# Mutating an antibody Fv against a thioredoxin family protein

The target was a thioredoxin family protein from Candidatus Methanofastidiosa.

Target sequence: MEFYGAECPTCKEMEKHLLKLKEVEGIEVTQFEVWHNSINQSIMMKYAKSRCMGVPFLFNKKNETFLCGLHDYESVKNWAKGVKE

Starting heavy (HC) and light (LC) chains, each numbered sequentially: VH: QVQLPESGPRLVKPSETLSLTCSVSGESVSRLLVVWTWIRQHPGKGLEWIGNIMGEENIAYSPSLKTRLTISIDTSKNQFYLRLNSATAADTAVYYCARNRNDGEDHPFGLAALDVWGQGTTVTVSS VL: DIVMTQSPLSLPVTPGEPASISCRSSQSGSPKIENPQRDWYLQKPGQSPQLLIYLVSNRFSGVPDRFSGSGSGTYFTLKISRVEAEDVGVYYCMQVIQVLLTFGQGTKVEIK

In silico complex, binder last:
């Protein structure tokens, strides 16, 4: 899952990483816009807890790993594949 | 126009609890993606972050203060609070509350643009 | 561990001249964070801090064009193209990593 803001500059850069992830690794990340969608804000709050207080926020429900803020592509790929760093 | 006046006792005795209130006007303290922040400044020193709260349950504390520190919100009063147990002279400072907006309106973007600050309140810890 | 090293700590200036303040972020572990939250604040004498620059290079509303921010990696910089008397005070850099905020030590800018 990704929580993001439509106008967020770091979220726009994360989008490039998610597009590459889908094209190269075949992994699709479900995206929730939270700056203009109050339902998605409430969903984000379930997982953000003490992990993250902003966007972009990546959370894997299967293993509870996360990335808070914009990370490089290799970090996003490792997170998506369940590889610990 | 959001305003964040700080209030509380200006003199605290050692070992007692330092308790401060930030009264929020112009915005709901419970608004999601708005982070409420406590910061202090020791006499003649720089800014030190104390902690953040977003909603009632998303809380972060400075590692150096975490064991003594509680931050909370009261939505009915539109306030958020700082409690620092076991006060010492080292806790003497000007205490600020501040707001970070992460909801995209009237930008700044991101986690930490502290765009509104209180006027600060001086707390002295002494016998 | 996040350590913010601000340079210089004292900056005497003559009005009309440029000024430059830098910060270096260090982080325990290998931070792979791109374009992190990095802000600049000014505390004028007797006042609360005020936001100048957010997300490295964005001027906050009402901040004059003479202020600019830049940087990448572990370094970021605030520049004042032509210092004015009203720009005196202490400048702080700040970085957010996840939920932790860290301020630099401050740079005192004063008129010579």
């Amino acid at each position: 899952m990704e929580f993001y803001g439509a106008e967020c500059p770091t979220c726009k850069e994360m989008e490039k990483h998610l597009l590459k992830l889908k094209e190269v690794e075949g992994i699709e990340v479900t995206q929730f816009e939270v700056w203009h969608n109050s339902i998605n804000q409430s969903i984000m709050m379930k997982y953000a807890k003490s992990r993250c207080m902003g966007v972009p926020f990546l959370f894997n429900k299967k293993n509870e790993t996360f990335l808070c803020g914009l990370h490089d592509y290799e970090s996003v790929k490792n997170w998506a594949k369940g590889v610990k760093e | 126009q959001v305003q964040l006046p700080e209030s509380g006792p200006r003199l605290v005795k050692p070992s007692e609890t330092l308790s401060l209130t930030c009264s929020v006007s112009g915005e709901s303290v419970s608004r999601l993606l708005v982070v409420w922040t406590w910061i202090r400044q020791h006499p003649g020193k720089g800014l030190e972050w104390i902690g953040n709260i977003m909603g009632e349950e998303n809380i972060a504390y400075s590692p150096s203060l975490k064991t003594r520190l509680t931050i909370s919100i009261d939505t009915s009063k539109n306030q958020f609070y700082l409690r620092l147990n076991s006060a010492t002279a080292a806790d003497t400072a000007v205490y600020y509350c501040a707001r970070n907006r992460n909801d995209g309106e009237d930008h700044p973007f991101g986690l930490a643009a502290l765009d509104v600050w209180g006027q600060g309140t001086t707390v002295t810890v002494s016998s | 561990d996040i350590v913010m090293t601000q340079s210089p700590l004292s900056l005497p200036v003559t009005p009309g001249e440029p000024a430059s303040i830098s910060c270096r972020s260090s982080q325990s572990g290998s931070p792979k964070i791109e374009n992190p939250q990095r802000d600049w604040y000014l505390q004028k004498p007797g006042q609360s801090p005020q936001l100048l620059i957010y997300l490295v290079s964005n001027r906050f509303s009402g901040v004059p064009d003479r202020f600019s921010g830049s940087g990448s990696g572990t370094y970021f910089t605030l520049k004042i193209s032509r210092v004015e008397a009203e720009d005196v005070g202490v400048y702080y850099c700040m970085q957010v990593i996840q939920v932790l905020l860290t301020f630099g030590q401050g740079t005192k800018v004063e008129i010579k």

All structures were predicted, and every binding outcome was computed from them rather than measured.

## Round 1: HC L32H

HC L32H, in CDR-H1, was predicted to be harmless but no help. Histidine kept leucine's contacts with target Q41 and M45 and added S42, suggesting that this partly polar helix surface could accept a polar ring. The starting sequence remained the working design.

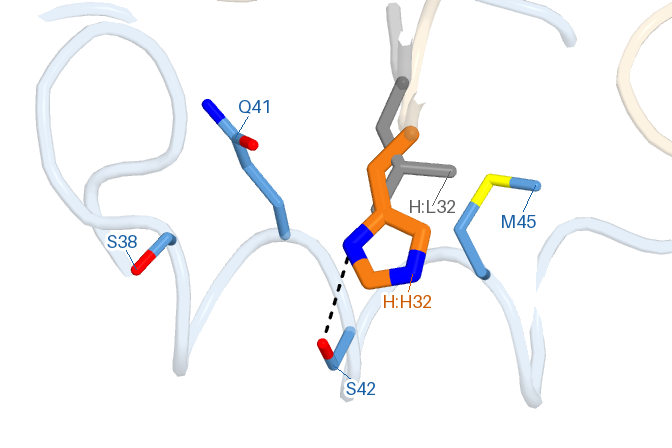
HC L32H near target S38, Q41, S42 and M45, with the old side chain gray, the new one orange and target residues blue. Throughout, dashed lines are the polar contacts of just the one model drawn; the text counts only contacts that most of the models share.

## Round 2: HC G110V/LC I33L

HC G110V/LC I33L left predicted affinity about the same and was not kept. In CDR-H3, valine only grazed target W35, where glycine had made no steady contact. In CDR-L1, leucine lay against target H71 as isoleucine had.

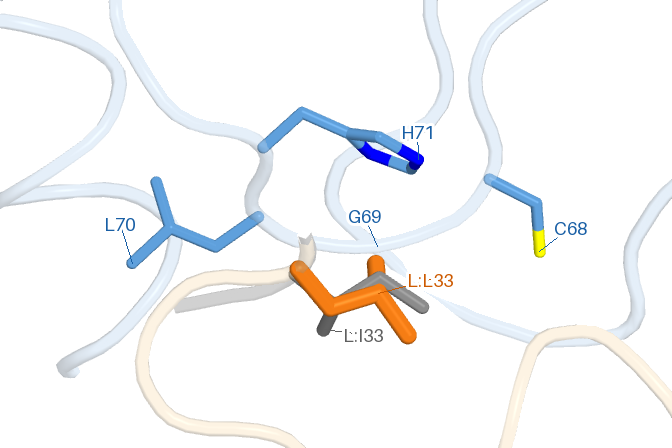
LC I33L beside target C68, G69, L70 and H71.

## Round 3: HC V35I/N52D

HC V35I/N52D was expected neither to help nor to hurt. These CDR-H1 and CDR-H2 positions both pressed against target M53 before and after, so the site seemed to tolerate replacements of similar size. Neither mutation was retained.

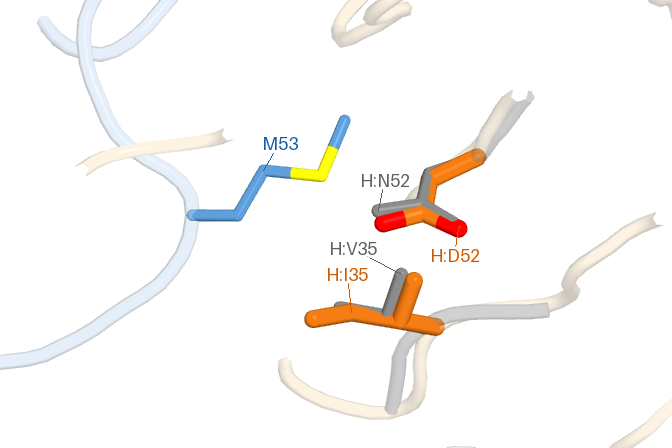
HC V35I/N52D with target M53.

## Round 4: HC I53M

HC I53M was predicted to strengthen binding and entered the working design. Both side chains merely brushed target M53, so direct contact did not explain the gain. Elsewhere in CDR-H2, HC N58 traded a hydrogen bond to the target backbone at K49 for bonds at A48 and S50. The unbranched methionine may have let the loop settle more favorably.

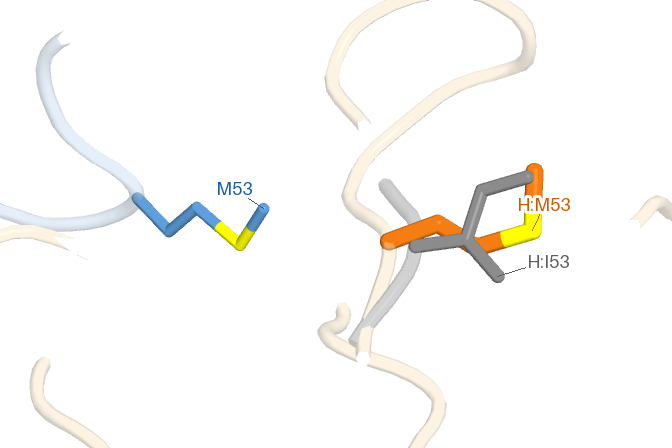
HC I53M next to target M53.

## Round 5: HC F109Y/LC I33F

Predicted affinity hardly moved with HC F109Y/LC I33F, and the pair was dropped. In CDR-H3, phenylalanine had skimmed target C8, P9, T10, W35 and V55, whereas tyrosine skimmed only W35. The LC position still met target H71. Those faint HC contacts apparently contributed little.

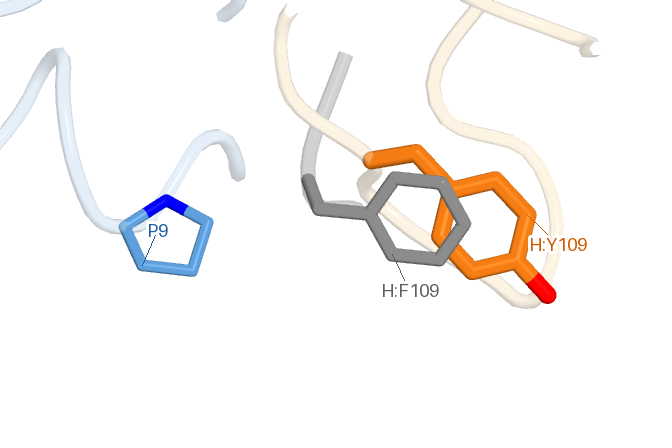
HC F109Y near target P9.

## Round 6: HC D103P/LC E34D

HC D103P/LC E34D was predicted to weaken binding and was discarded. LC E34, in CDR-L1, had made a hydrogen bond to target H17 and a backbone bond with target L70, while resting against target L70, H71 and D72. The shorter aspartate kept only the L70 packing. In CDR-H3, proline lost a light contact with target W35. Either reduced reach or a stiffer loop could have been responsible.

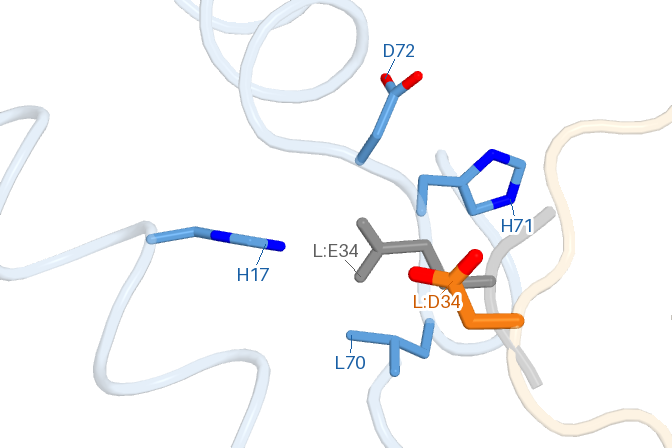
LC E34D with target H17, L70, H71 and D72.

## Round 7: HC I59L

With HC I59L, predicted affinity was lower, so isoleucine stayed. Both residues grazed target M53, and leucine also grazed S50. However, HC N58 lost its bond to target A48, and HC P108 left target W35. Moving the side chain's branch point may have unsettled CDR-H2.

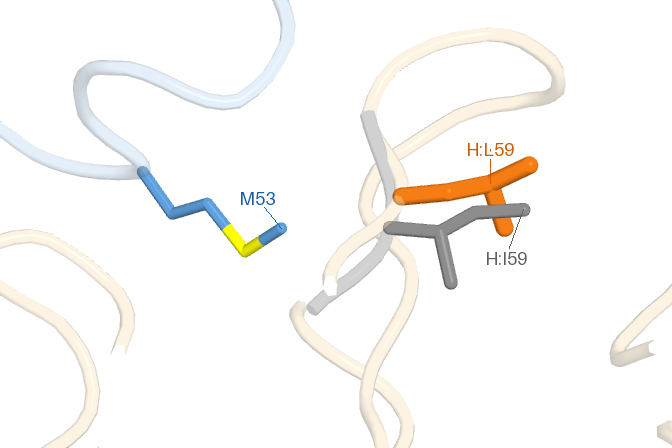
HC I59L beside target M53.

## Round 8: HC L33D/LC P31L

HC L33D/LC P31L was predicted to be harmful and was set aside. HC L33, in CDR-H1, had nestled among target V34, Q41, M44 and M45, but aspartate held none of them. Burying a charge in such a greasy patch is costly, making this the likelier cause, although the LC mutation also removed a faint contact with target H71.

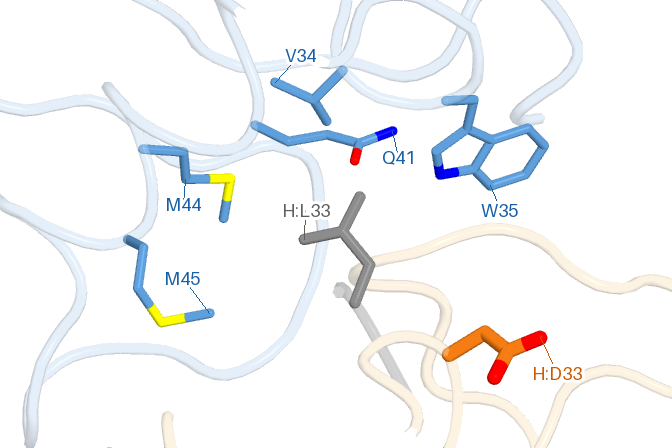
HC L33D with target V34, W35, Q41, M44 and M45.

## Round 9: HC D103L/G104Y

Predicted affinity decreased with HC D103L/G104Y, which was not adopted. Tyrosine gained packing against target E7 and W35, while leucine made no steady contact. Hydrogen bonds disappeared between the HC N102 backbone and target W35, and between HC N58 and target A48. The added bulk in CDR-H3 may have cost more than it supplied.

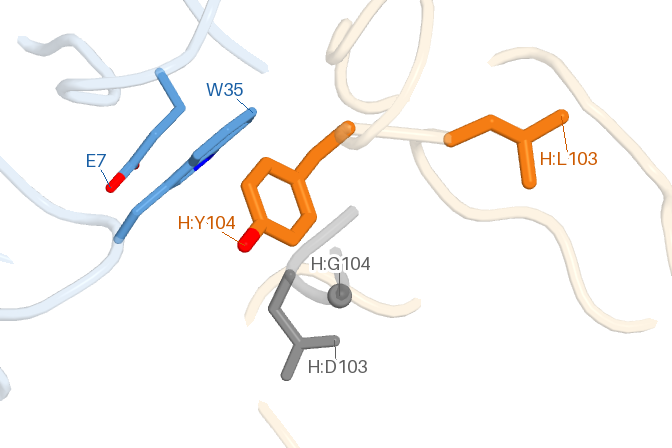
HC D103L/G104Y near target E7 and W35, with the old binder overlaid on the new pose.

## Round 10: HC A60L

HC A60L was expected to hurt, and alanine remained. Leucine pressed on target M53, which alanine had only brushed, but LC V99 lost its hold on target C52 and M53. The larger CDR-H2 side chain probably crowded a site shared by both chains.

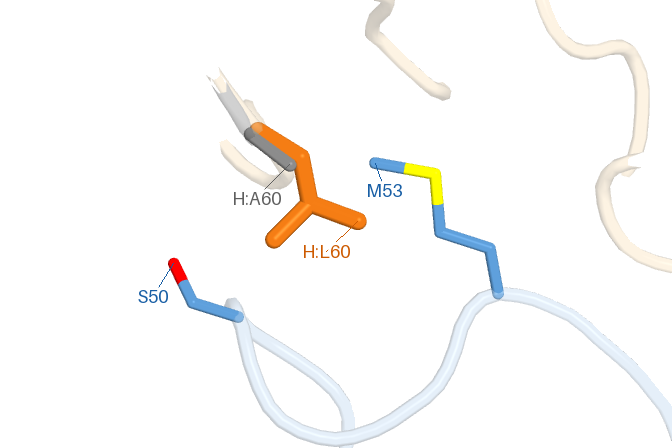
HC A60L beside target S50 and M53.

## Round 11: HC N102Q/D106H

HC N102Q/D106H was predicted to be helpful, and both CDR-H3 mutations joined the working design. Glutamine preserved asparagine's hydrogen bonds, from its own backbone to target W35 and to the backbone of target M53. HC position 106 stayed out of contact. Target W35 gained packing from HC L33 and D103 while losing HC P108. That rearrangement may have mattered, but neither mutation could be credited alone.

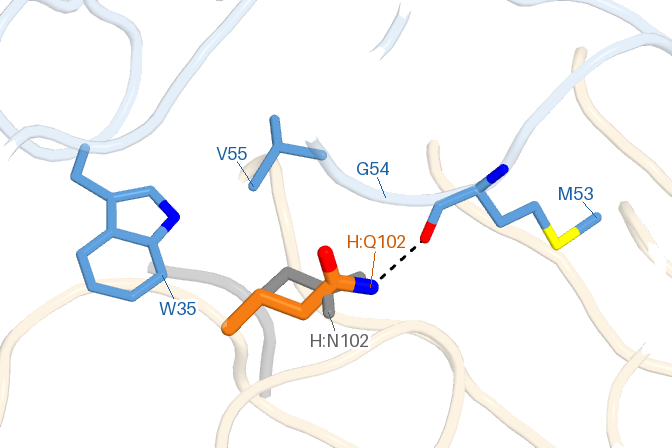
HC N102Q with target W35, M53, G54 and V55.

## Round 12: HC E105D

HC E105D was predicted to be neutral and was not carried forward. Neither acid made steady contact with the target from this CDR-H3 position, so shortening it plausibly changed little.

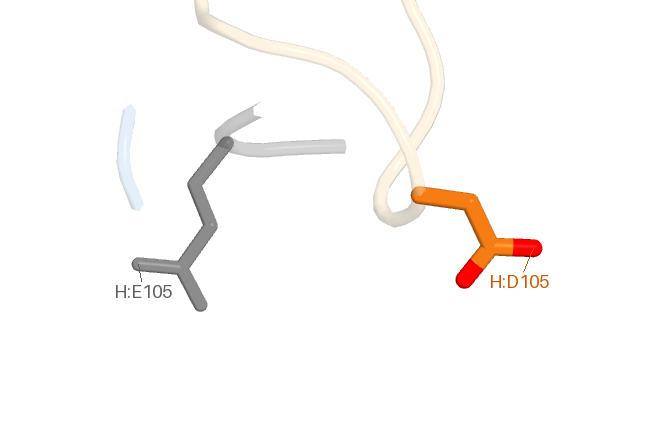
HC E105D, with the old binder overlaid on the new pose and no target residue close enough to draw.

## Round 13: HC L32I

HC L32I lowered predicted affinity, so leucine stayed. Isoleucine still met target Q41 and M45, but neighboring HC L33 lost target M45. Unlike leucine or the tolerated histidine, isoleucine branches next to the backbone, which may have nudged that neighbor aside.

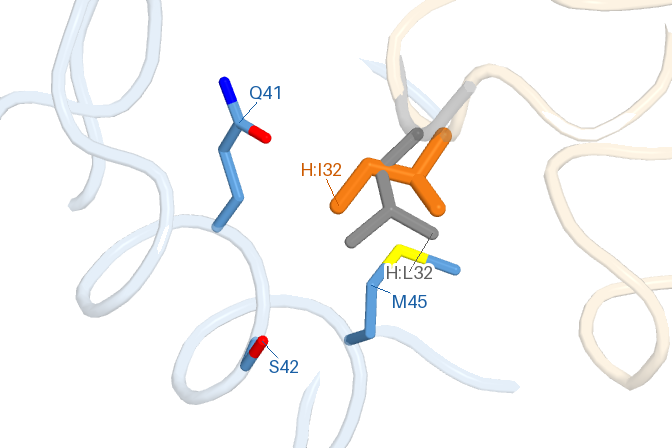
HC L32I near target Q41, S42 and M45.

## Round 14: LC P31K/Q98E

Predicted affinity increased with LC P31K/Q98E, which became part of the working design. In CDR-L3, glutamate kept glutamine's contact with target F66 and added C68. In CDR-L1, lysine brushed target S75 as well as H71. HC Q102 also gained a hydrogen bond to the target V55 backbone. The Fv may have seated better overall, though the two mutations were not separated.

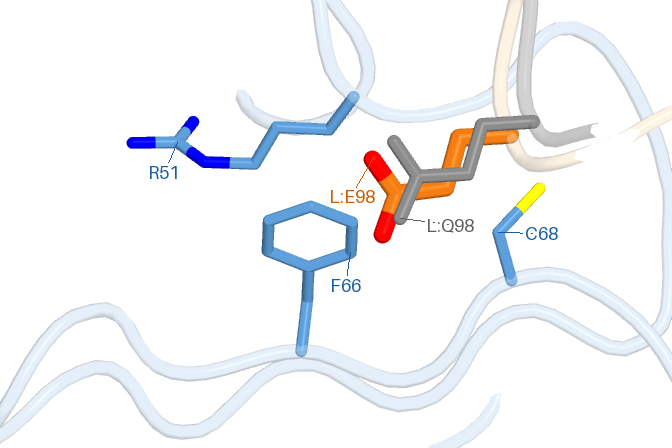
LC Q98E with target R51, F66 and C68.

## Round 15: HC N52G

HC N52G was predicted to weaken binding and was rejected. Glycine scarcely reached target M53, and hydrogen bonds were lost from HC N58 to target A48 and from HC Q102 to target M53 and V55. Since aspartate had been tolerated in round 3, filling this space seemed more important than having an amide.

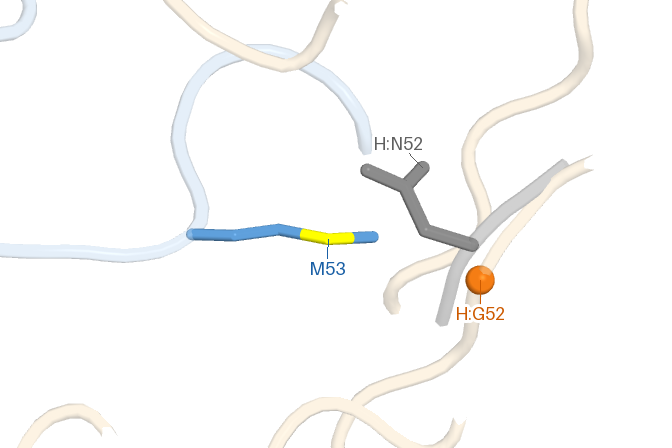
HC N52G next to target M53.

## Round 16: HC L32M/E105R

Predicted affinity was far lower with HC L32M/E105R, and neither mutation was kept. Methionine held target Q41 but lost M45. Arginine removed a like-charge pairing with target E7, yet formed no steady contact. HC Q102 also lost its bond to target V55, and HC L111 left target C68. These changes did not reveal which mutation drove so large a drop.

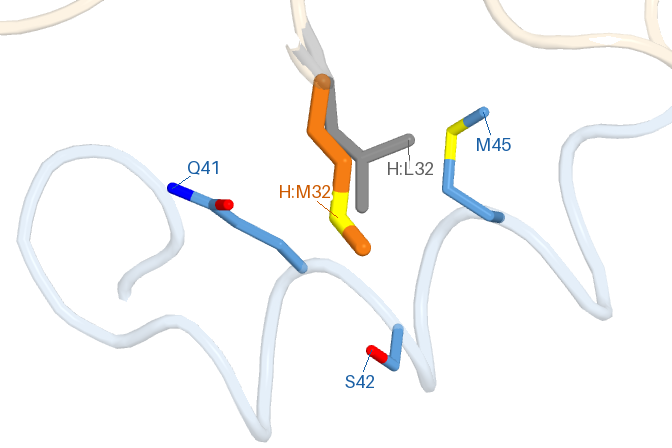
HC L32M near target Q41, S42 and M45.

## Round 17: HC E105D/LC V99Y

HC E105D/LC V99Y was expected to hurt and was left out. In CDR-L3, valine had fitted against target R51, C52 and M53, whereas tyrosine lost C52. Aspartate made no steady contact, and CDR-H3 gained contacts with target W35 while losing its hydrogen bond to target V55. Because HC E105D alone had been neutral in an earlier working design, tyrosine's bulk was the likelier cause.

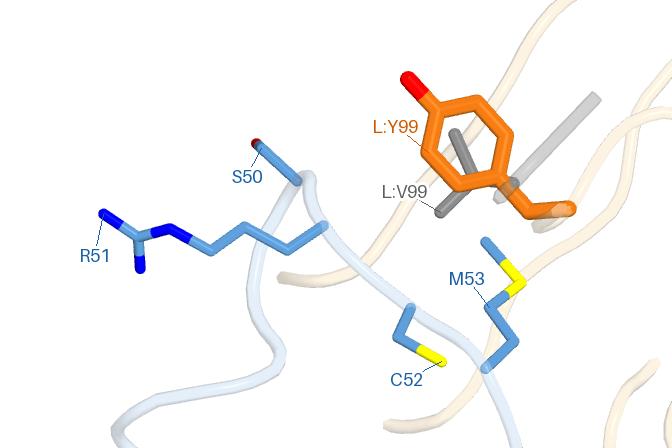
LC V99Y with target S50, R51, C52 and M53.

## HC I53M/N102Q/D106H and LC P31K/Q98E together

The best design combined these five mutations. Its predicted affinity was far higher than at the start, and its interface was modelled with moderate confidence.

Final sequences: VH: QVQLPESGPRLVKPSETLSLTCSVSGESVSRLLVVWTWIRQHPGKGLEWIGNMMGEENIAYSPSLKTRLTISIDTSKNQFYLRLNSATAADTAVYYCARNRQDGEHHPFGLAALDVWGQGTTVTVSS VL: DIVMTQSPLSLPVTPGEPASISCRSSQSGSKKIENPQRDWYLQKPGQSPQLLIYLVSNRFSGVPDRFSGSGSGTYFTLKISRVEAEDVGVYYCMQVIEVLLTFGQGTKVEIK

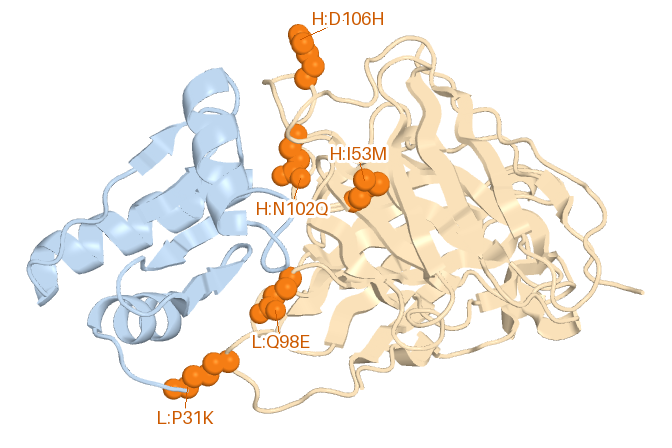
The whole final complex, with the target pale blue, the binder pale orange and the mutated side chains as orange spheres.

The predictions favored leucines at HC 32 and 33 against the target helix bearing Q41 and M45, with histidine tolerated at HC 32. Around target M53, they favored a snug enclosure of HC V35, N52 and M54 plus a compact hydrophobic LC V99, supported by methionine at HC 53, isoleucine at HC 59 and a small residue at HC 60. Amide side chains at HC 58 and 102 supplied hydrogen bonds to the target backbone between A48 and V55, while LC E98 covered target F66 and C68.

The predictions disfavored isoleucine at HC 32, glycine at HC 52 and bulk at HC 60. Less certainly, because the mutations came in pairs, they argued against charge at HC 33, shortening LC E34, large rings at HC 104 or LC 99, and especially HC L32M/E105R. Extra packing was generally not expected to help when it displaced existing contacts.